Q: The target is YafP, a putative N-acetyltransferase from Gammaproteobacteria.

Target sequence: MIIIRQFQSGEEAVLRKLMFDTIRSVNIQHYSNSQVNAWAHSDVVDKSWQDRLRSNQPLVAVLNGKIVGFADIQADGLIDHFFCHAEHQGQGIGKALMLALLEHSKITNTTRLFSHVSKTAKPFFEYFGFQVIKEQQVKVRGEVLTNYLMEKSMPAC

Starting minibinder: NDRAEVIIILLQMADSTMMSILRRRRRRRRRGGRGRGREEERDARDYAYLPRIYKRIIELLKQQ

Predicted starting complex, target first:
């Protein structure tokens, strides 16, 4: 059973490692080794990471007592992080996280959701009704990575 | 069945919110109340959030 809950203080290293491992093992399908190394250059927990998690307050997905994914949604509708563990792909973890973010947005009356979506995640976001607004090139540590600005409109209530 | 999955997720979010409140109260008791004001504001926001989660669950059940 997949459990969705809020991030808890003290889990910063687990989430940093999860993000680092996922980029290097899943996103490698659509990005070169040098692009992946630039994107996921460190698994170190620094103050910036701690502050970002404290501010963003992500949801975590737990399976058999293990954190297997996390995602956030900000007050302006930005989905800044969305990561599922490589070893648990295809087990519905991404769907559970996305459904949780969509319901969170309904509870907070957020009507525009948007994200800067990797090549790897683009078909997943399209399945949940996000549309590509534009293709973007992002410079990261000497590399240029393509991602997509994607948006979804939520009914106003 | 997406509706059932959403209801399960909302119940899990409600449980997580309550556990966060309880964890903050446990920390306050161990510290003798130090840092109480900010944690009490967070508790109040989370308590306001809980009814919205339950209202959403009820709405989904009514659509059956």
């Amino acid at each position: 059973m997949i459990i969705i809950r809020q991030f808890q203080s003290g889990e910063e290293a687990v989430l940093r490692k999860l993000m680092f491992d996922t980029i290097r093992s899943v996103n490698i399908q659509h990005y070169s080794n040098s692009q992946v190394n630039a994107w996921a250059h460190s698994d170190v927990v620094d103050k910036s990471w701690q502050d970002r998690l404290r501010s963003n307050q992500p949801l975590v997905a737990v399976l058999n007592g293990k954190i297997v994914g996390f995602a956030d949604i900000q007050a302006d509708g930005l989905i800044d992080h969305f990561f599922c563990h490589a070893e648990h792909q295809g087990q519905g973890i991404g769907k559970a996280l996305m459904l949780a973010l969509l319901e969170h947005s309904k509870i907070t009356n957020t009507t525009r959701l948007f994200s800067h979506v990797s090549k790897t995640a683009k078909p997943f976001f399209e399945y949940f009704g996000f549309q590509v607004i534009k293709e973007q090139q992002v410079k990261v540590r000497g590399e240029v990575l393509t991602n997509y600005l994607m948006e979804k409109s939520m009914p106003a209530c | 069945n997406d509706r059932a999955e959403v209801i399960i997720i909302l119940l899990q979010m409600a449980d997580s919110t309550m556990m966060s409140i309880l964890r903050r109260r446990r920390r306050r008791r161990r510290r003798g109340g130090r840092g109480r004001g900010r944690e009490e504001e967070r508790d109040a926001r989370d308590y306001a959030y809980l009814p919205r989660i339950y209202k959403r669950i009820i709405e989904l059940l009514k659509q059956q």

A: All structures and effects here are computed predictions, with no binding measured.

Q: Does the binder mutation Arg42Gln hurt or help binding?

A: It is predicted to help, and this mutant becomes the best design so far. Neither side chain at this second-helix position steadily touches the target. The binder's Tyr49 gains a hydrogen bond to target His104, so the benefit may be indirect.

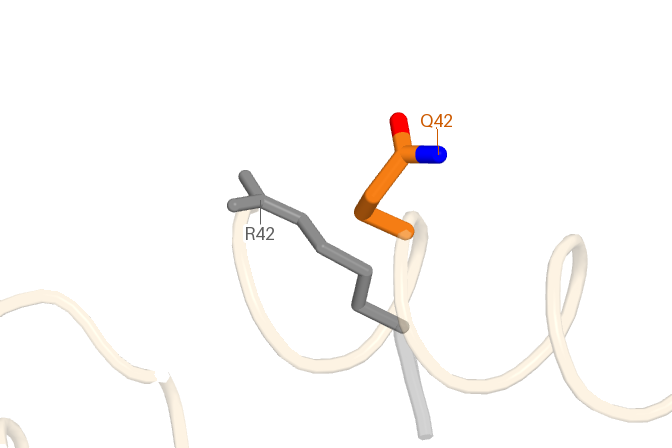
Arg42Gln, with the old side chain gray and the new orange; target residues, blue in close-ups, are too distant to appear. The close-ups each come from a single predicted structure, whose polar contacts are dashed; the text counts only contacts that most of the models share.

Q: Does a mutant with Glu5Met, Gln12Asn and Ile21Met hold on more tightly?

A: No, its predicted grip loosens sharply, with no reliable pose, so it is dropped. In the binder's first helix, Glu5 forms a salt bridge with target Lys95, and Gln12 hydrogen-bonds to the backbone of target Ile2 and Ile4. Methionine lacks the charge and asparagine may fall short, though neither is tested alone. Ile21 has no steady contact to lose.

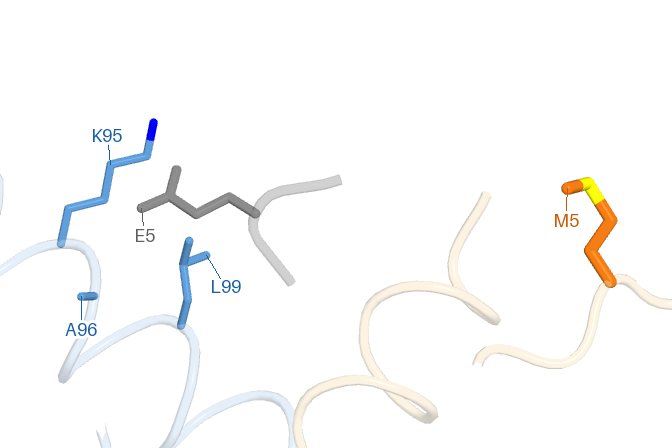
Glu5Met, laid onto the earlier pose, with target Lys95, Ala96 and Leu99.

Q: Following Arg25Lys, how does the binder compare with the best design so far?

A: It is expected to bind comparably, and the mutation is not kept. The positive charge stays, and neither residue engages the target.

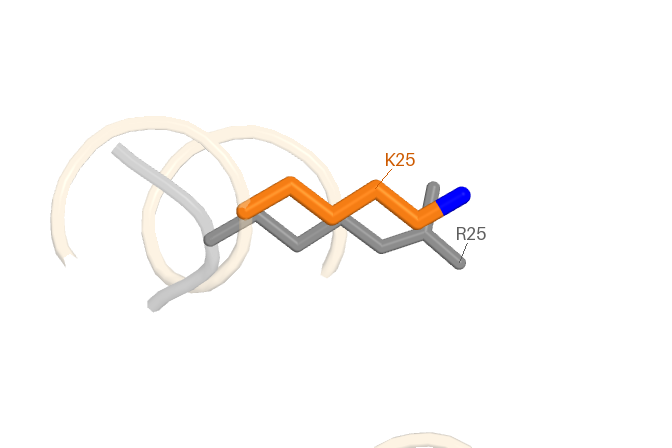
Arg25Lys, with no target residue close enough to draw.

Q: What do Val6Arg, Leu10Arg and Gln12Asn do to affinity?

A: They greatly reduce predicted affinity, leaving no dependable pose, and are discarded. The binder's Val6 rests against target Leu99 and Glu103, and Leu10 against Glu103. Long, charged arginines may fit poorly there despite the nearby acid, but the shortened residue 12 could also be responsible.

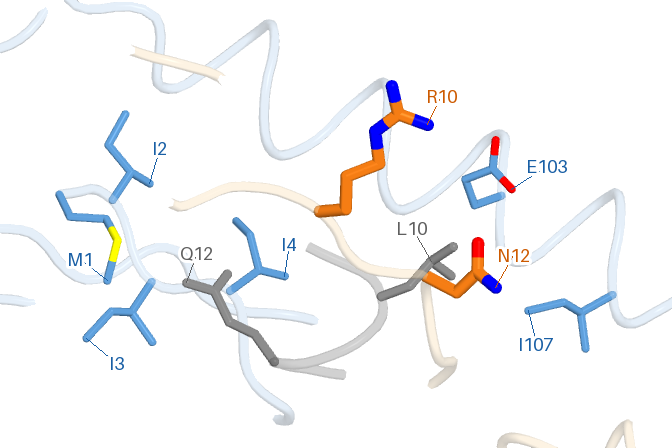
Leu10Arg and Gln12Asn, laid onto the earlier pose, with target Met1 through Ile4, Glu103 and Ile107.

Q: Do Ile9Arg, Met13Arg and Ile53Met leave binding unchanged?

A: No, predicted binding drops steeply, the pose becomes uncertain, and none is kept. The binder's Ile9 nestles among target Ile4, Ala96, Leu99 and Ala100, while Met13 lies against Ala100 and His104, and Ile53 against Ile107. Burying charge in this largely nonpolar patch is probably costly, although the mutations' effects cannot be separated.

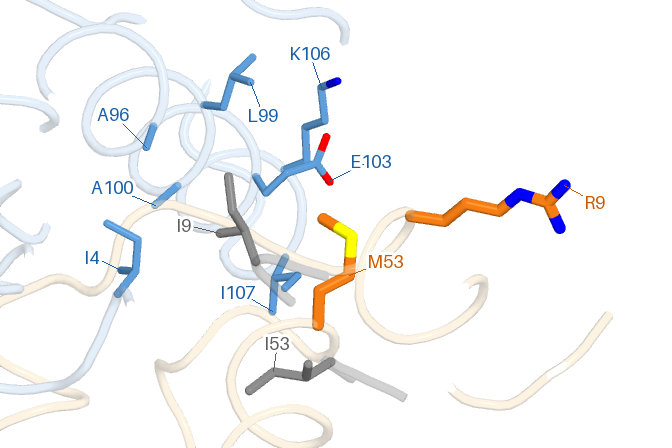
Ile9Arg and Ile53Met, laid onto the earlier pose, with target residues including Ile4, Leu99 and Ile107.

Q: Does Glu41Ala hurt or help?

A: Neither, by the prediction, so Glu41 stays. This second-helix position makes no lasting target contact with or without its charge.

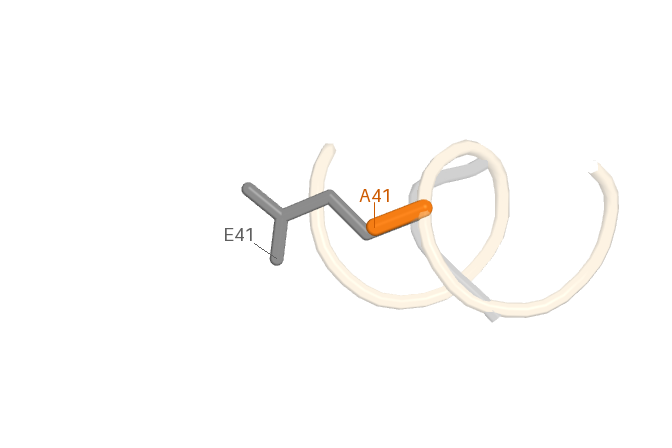
Glu41Ala, with no target residue in range.

Q: Do Ile9Leu, Tyr49Trp, Arg52Met and Ile53Val tighten the hold?

A: No, the modelled hold is far weaker, without a trustworthy pose, and the mutant is set aside. Leucine reshapes the side chain that fits beside target Ile4 and Leu99, and tryptophan lacks the tyrosine hydroxyl that can bond to target His104. Binder residues 49, 52 and 53 also surround target Ile107. All the replacements are hydrophobic, which suggests that shape matters too.

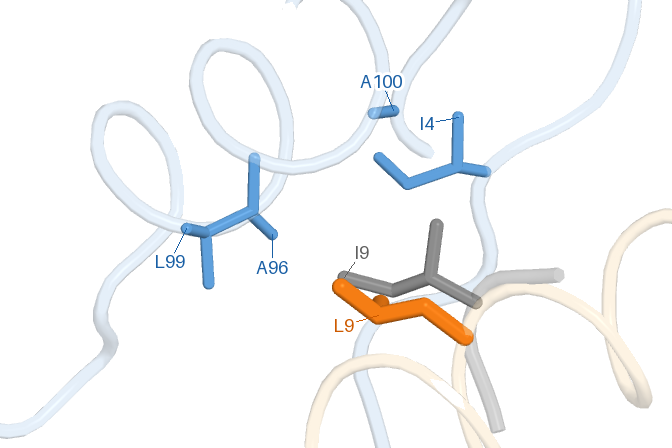
Ile9Leu with target Ile4, Ala96, Leu99 and Ala100.

Q: How does Asp46Asn compare with the best design so far?

A: It is predicted to bind far worse, with no settled pose, so Asp46 remains. That binder residue only grazes target Gln6, and the contacts do not explain the loss. Its charge might stabilize the arginine-rich binder itself.

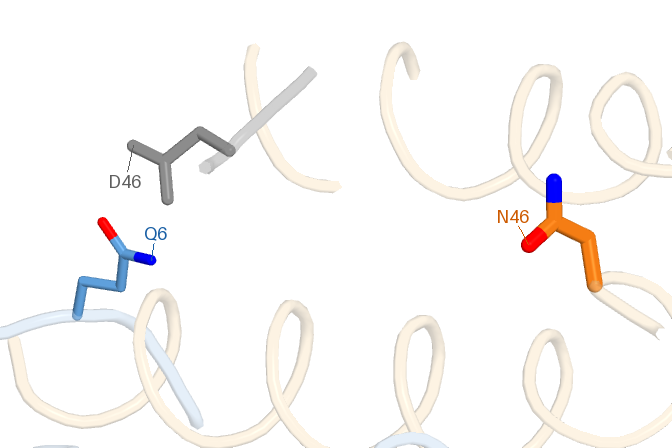
Asp46Asn, laid onto the earlier pose, with target Gln6.

Q: What do Thr17Val, Arg31Gly and Arg52Leu do to affinity?

A: They raise predicted affinity, and all three join the best design so far. Leu52 keeps arginine's contact with target Ile107, plausibly as a better nonpolar partner. Val17 gives up threonine's hydrogen bond to target Gln6, and loop position 31 stays clear of the target. The binder's Arg38 also settles against target Arg54, despite their like charges. No single mutation can be credited.

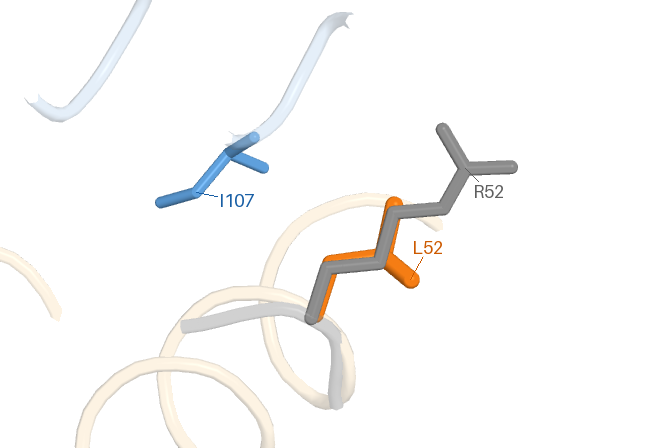
Arg52Leu with target Ile107.

Q: Is binding unchanged by Val6Ile, Leu52Met and Leu60Asp?

A: No, computed binding falls a long way, no convincing pose emerges, and they are rejected. Isoleucine adds bulk against target Leu99 and Glu103, and methionine is a more flexible partner for target Ile107. The binder's Leu60 just brushes target Glu103, which an aspartate could repel. Any of these may contribute.

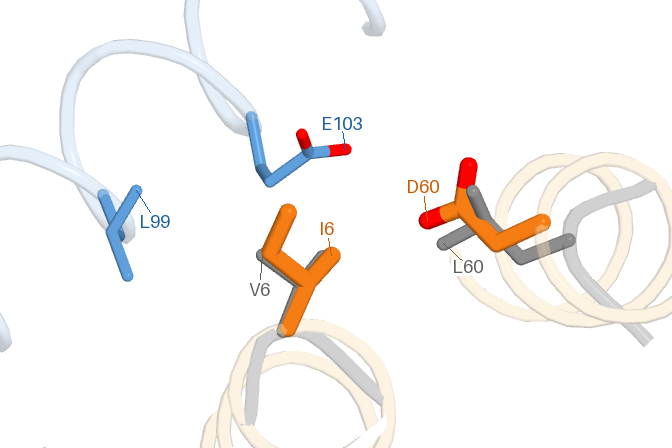
Val6Ile and Leu60Asp with target Leu99 and Glu103.

Q: Does Ile58Ala help or hurt?

A: Neither, as modelled, and it is not carried forward. Position 58 has no steady target contact either way. The binder's Arg38 stops packing against target Arg54, suggesting that this contact matters little.

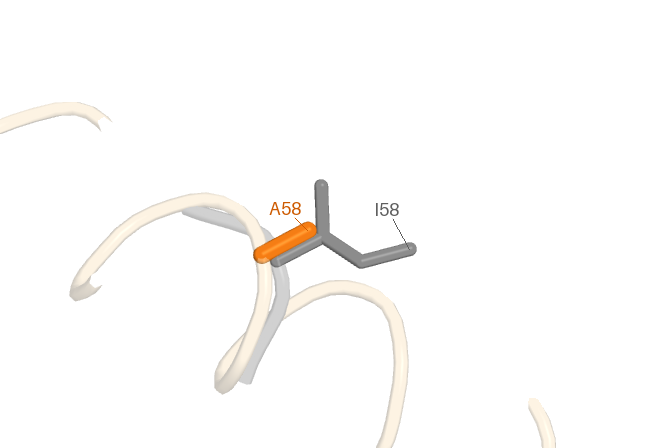
Ile58Ala, with no target residue near enough to show.

Q: Does the Ile8Val, Leu50Ile and Ile53Leu mutant grip more tightly?

A: Seemingly not; its predicted grip stays similar, and the best design so far stands. Binder positions 8 and 50 remain off the interface. Leu53 meets target Ile107 as isoleucine does, so a nonpolar residue of equal size appears tolerated.

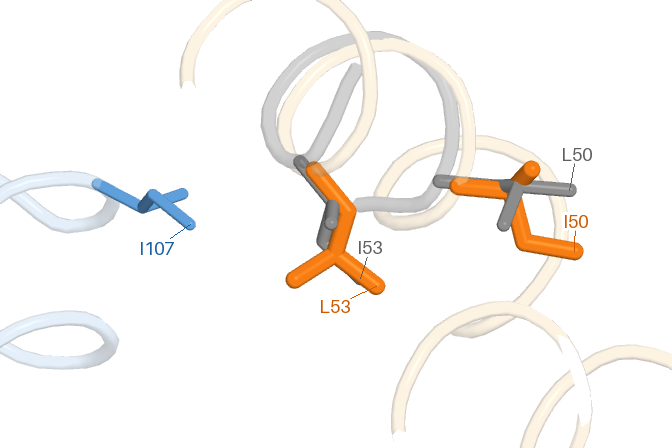
Ile53Leu and Leu50Ile with target Ile107.

Q: How does the binder compare after Leu10Ser, Leu52Lys and Leu60Lys?

A: It is expected to bind much worse, with no reliable placement, so the leucines stay. Serine offers far less surface to target Glu103, and Lys52 puts a charge beside target Ile107. Lys60 could in principle pair with Glu103, but the combined loss of nonpolar packing probably outweighs any gain.

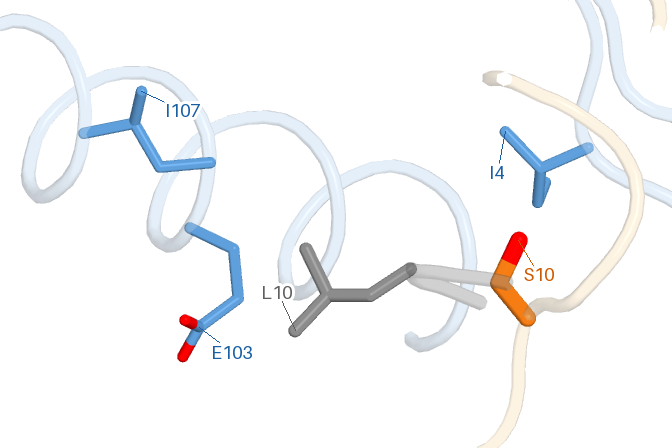
Leu10Ser, laid onto the earlier pose, with target Ile4, Glu103 and Ile107.

Q: What happens to affinity with Ala4Glu, Glu5Leu, Met18Arg and Arg29Ala?

A: Predicted affinity rises, making this the best design so far. Only binder position 5 steadily touches the target: leucine gives up the salt bridge to Lys95 but keeps the contact with Leu99. That bridge therefore looks dispensable, and a nonpolar neighbor may suit Leu99, though the other mutations could share in the gain.

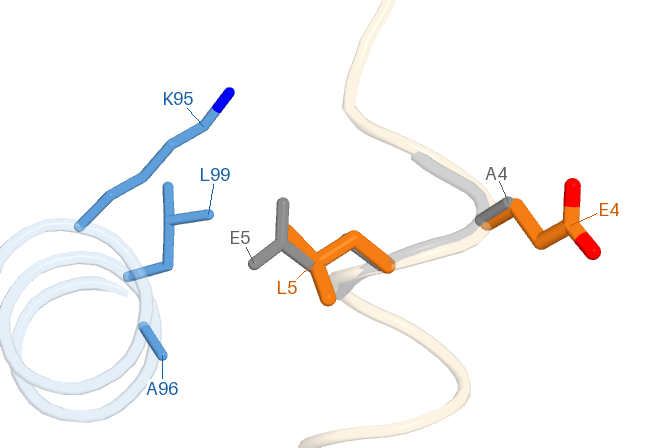
Glu5Leu and Ala4Glu with target Lys95, Ala96 and Leu99.

Q: Do Ala29Arg, Leu52Arg and Leu61Arg leave binding as it is?

A: No, predicted binding goes down, and they are not kept. Arg52 still lies against target Ile107 and adds a hydrogen bond to its backbone, but the binder's Ile9 loses contact with target Leu99. Positions 29 and 61 stay off the interface. This fits a preference for leucine at 52 without proving it.

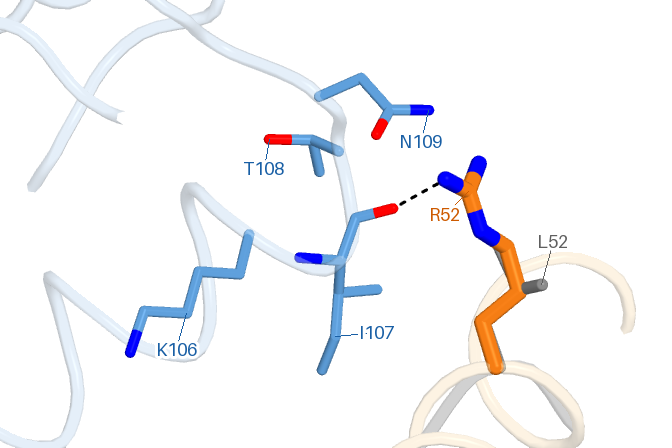
Leu52Arg with target Lys106, Ile107, Thr108 and Asn109.

Q: Does Glu40Leu hurt or help?

A: Neither, according to the prediction, so Glu40 is retained. The leucine, like the glutamate, finds no steady partner on the target.

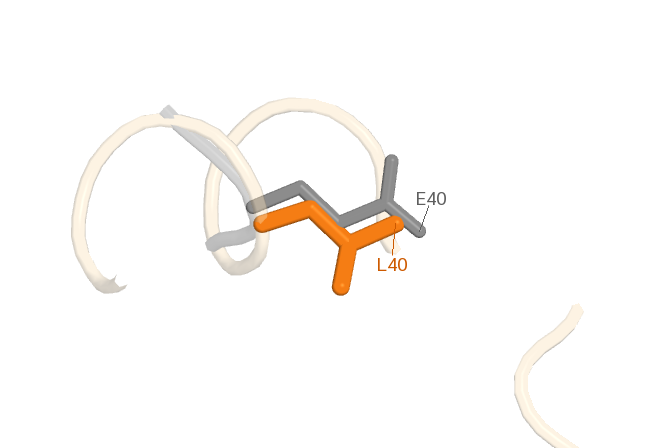
Glu40Leu, with no target residue close by.

Q: Which design is best overall?

A: The one carrying Ala4Glu, Glu5Leu, Thr17Val, Met18Arg, Arg29Ala, Arg31Gly, Arg42Gln and Arg52Leu. It is predicted to bind far better than the start, with a confidently modelled interface.

Final sequence: NDRELVIIILLQMADSVRMSILRRRRRRARGGGRGRGREEEQDARDYAYLPLIYKRIIELLKQQ

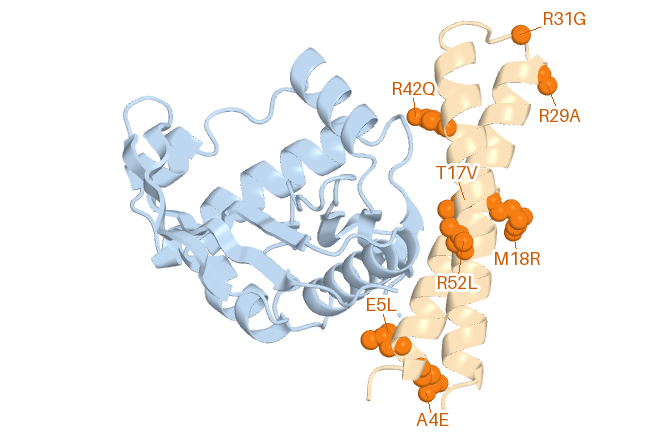
The final complex, with the target pale blue, the binder pale orange and the changed side chains as orange spheres.

Q: What does this target want from a binder?

A: The predictions favor nonpolar side chains along the target's helix from Ala96 to Ile107. The binder's first helix supplies Leu5, Val6, Ile9, Leu10 and Met13, with Ile9 also reaching target Ile4. Its second helix covers target Ile107 with Tyr49, Leu52, and isoleucine or leucine at 53.

Polar contacts border this patch. The binder's Gln12 and Ser16 hydrogen-bond to the backbone near the target's N-terminus, and Tyr49 to target His104. Binder Asp2 pairs with target Lys95, and Arg56 with target Glu103.

The predictions argue against charging or reshaping the nonpolar core and against shortening Gln12, although that evidence comes from combined mutations. They also favor keeping Asp46, where even asparagine alone is very costly in the model despite hardly any target contact.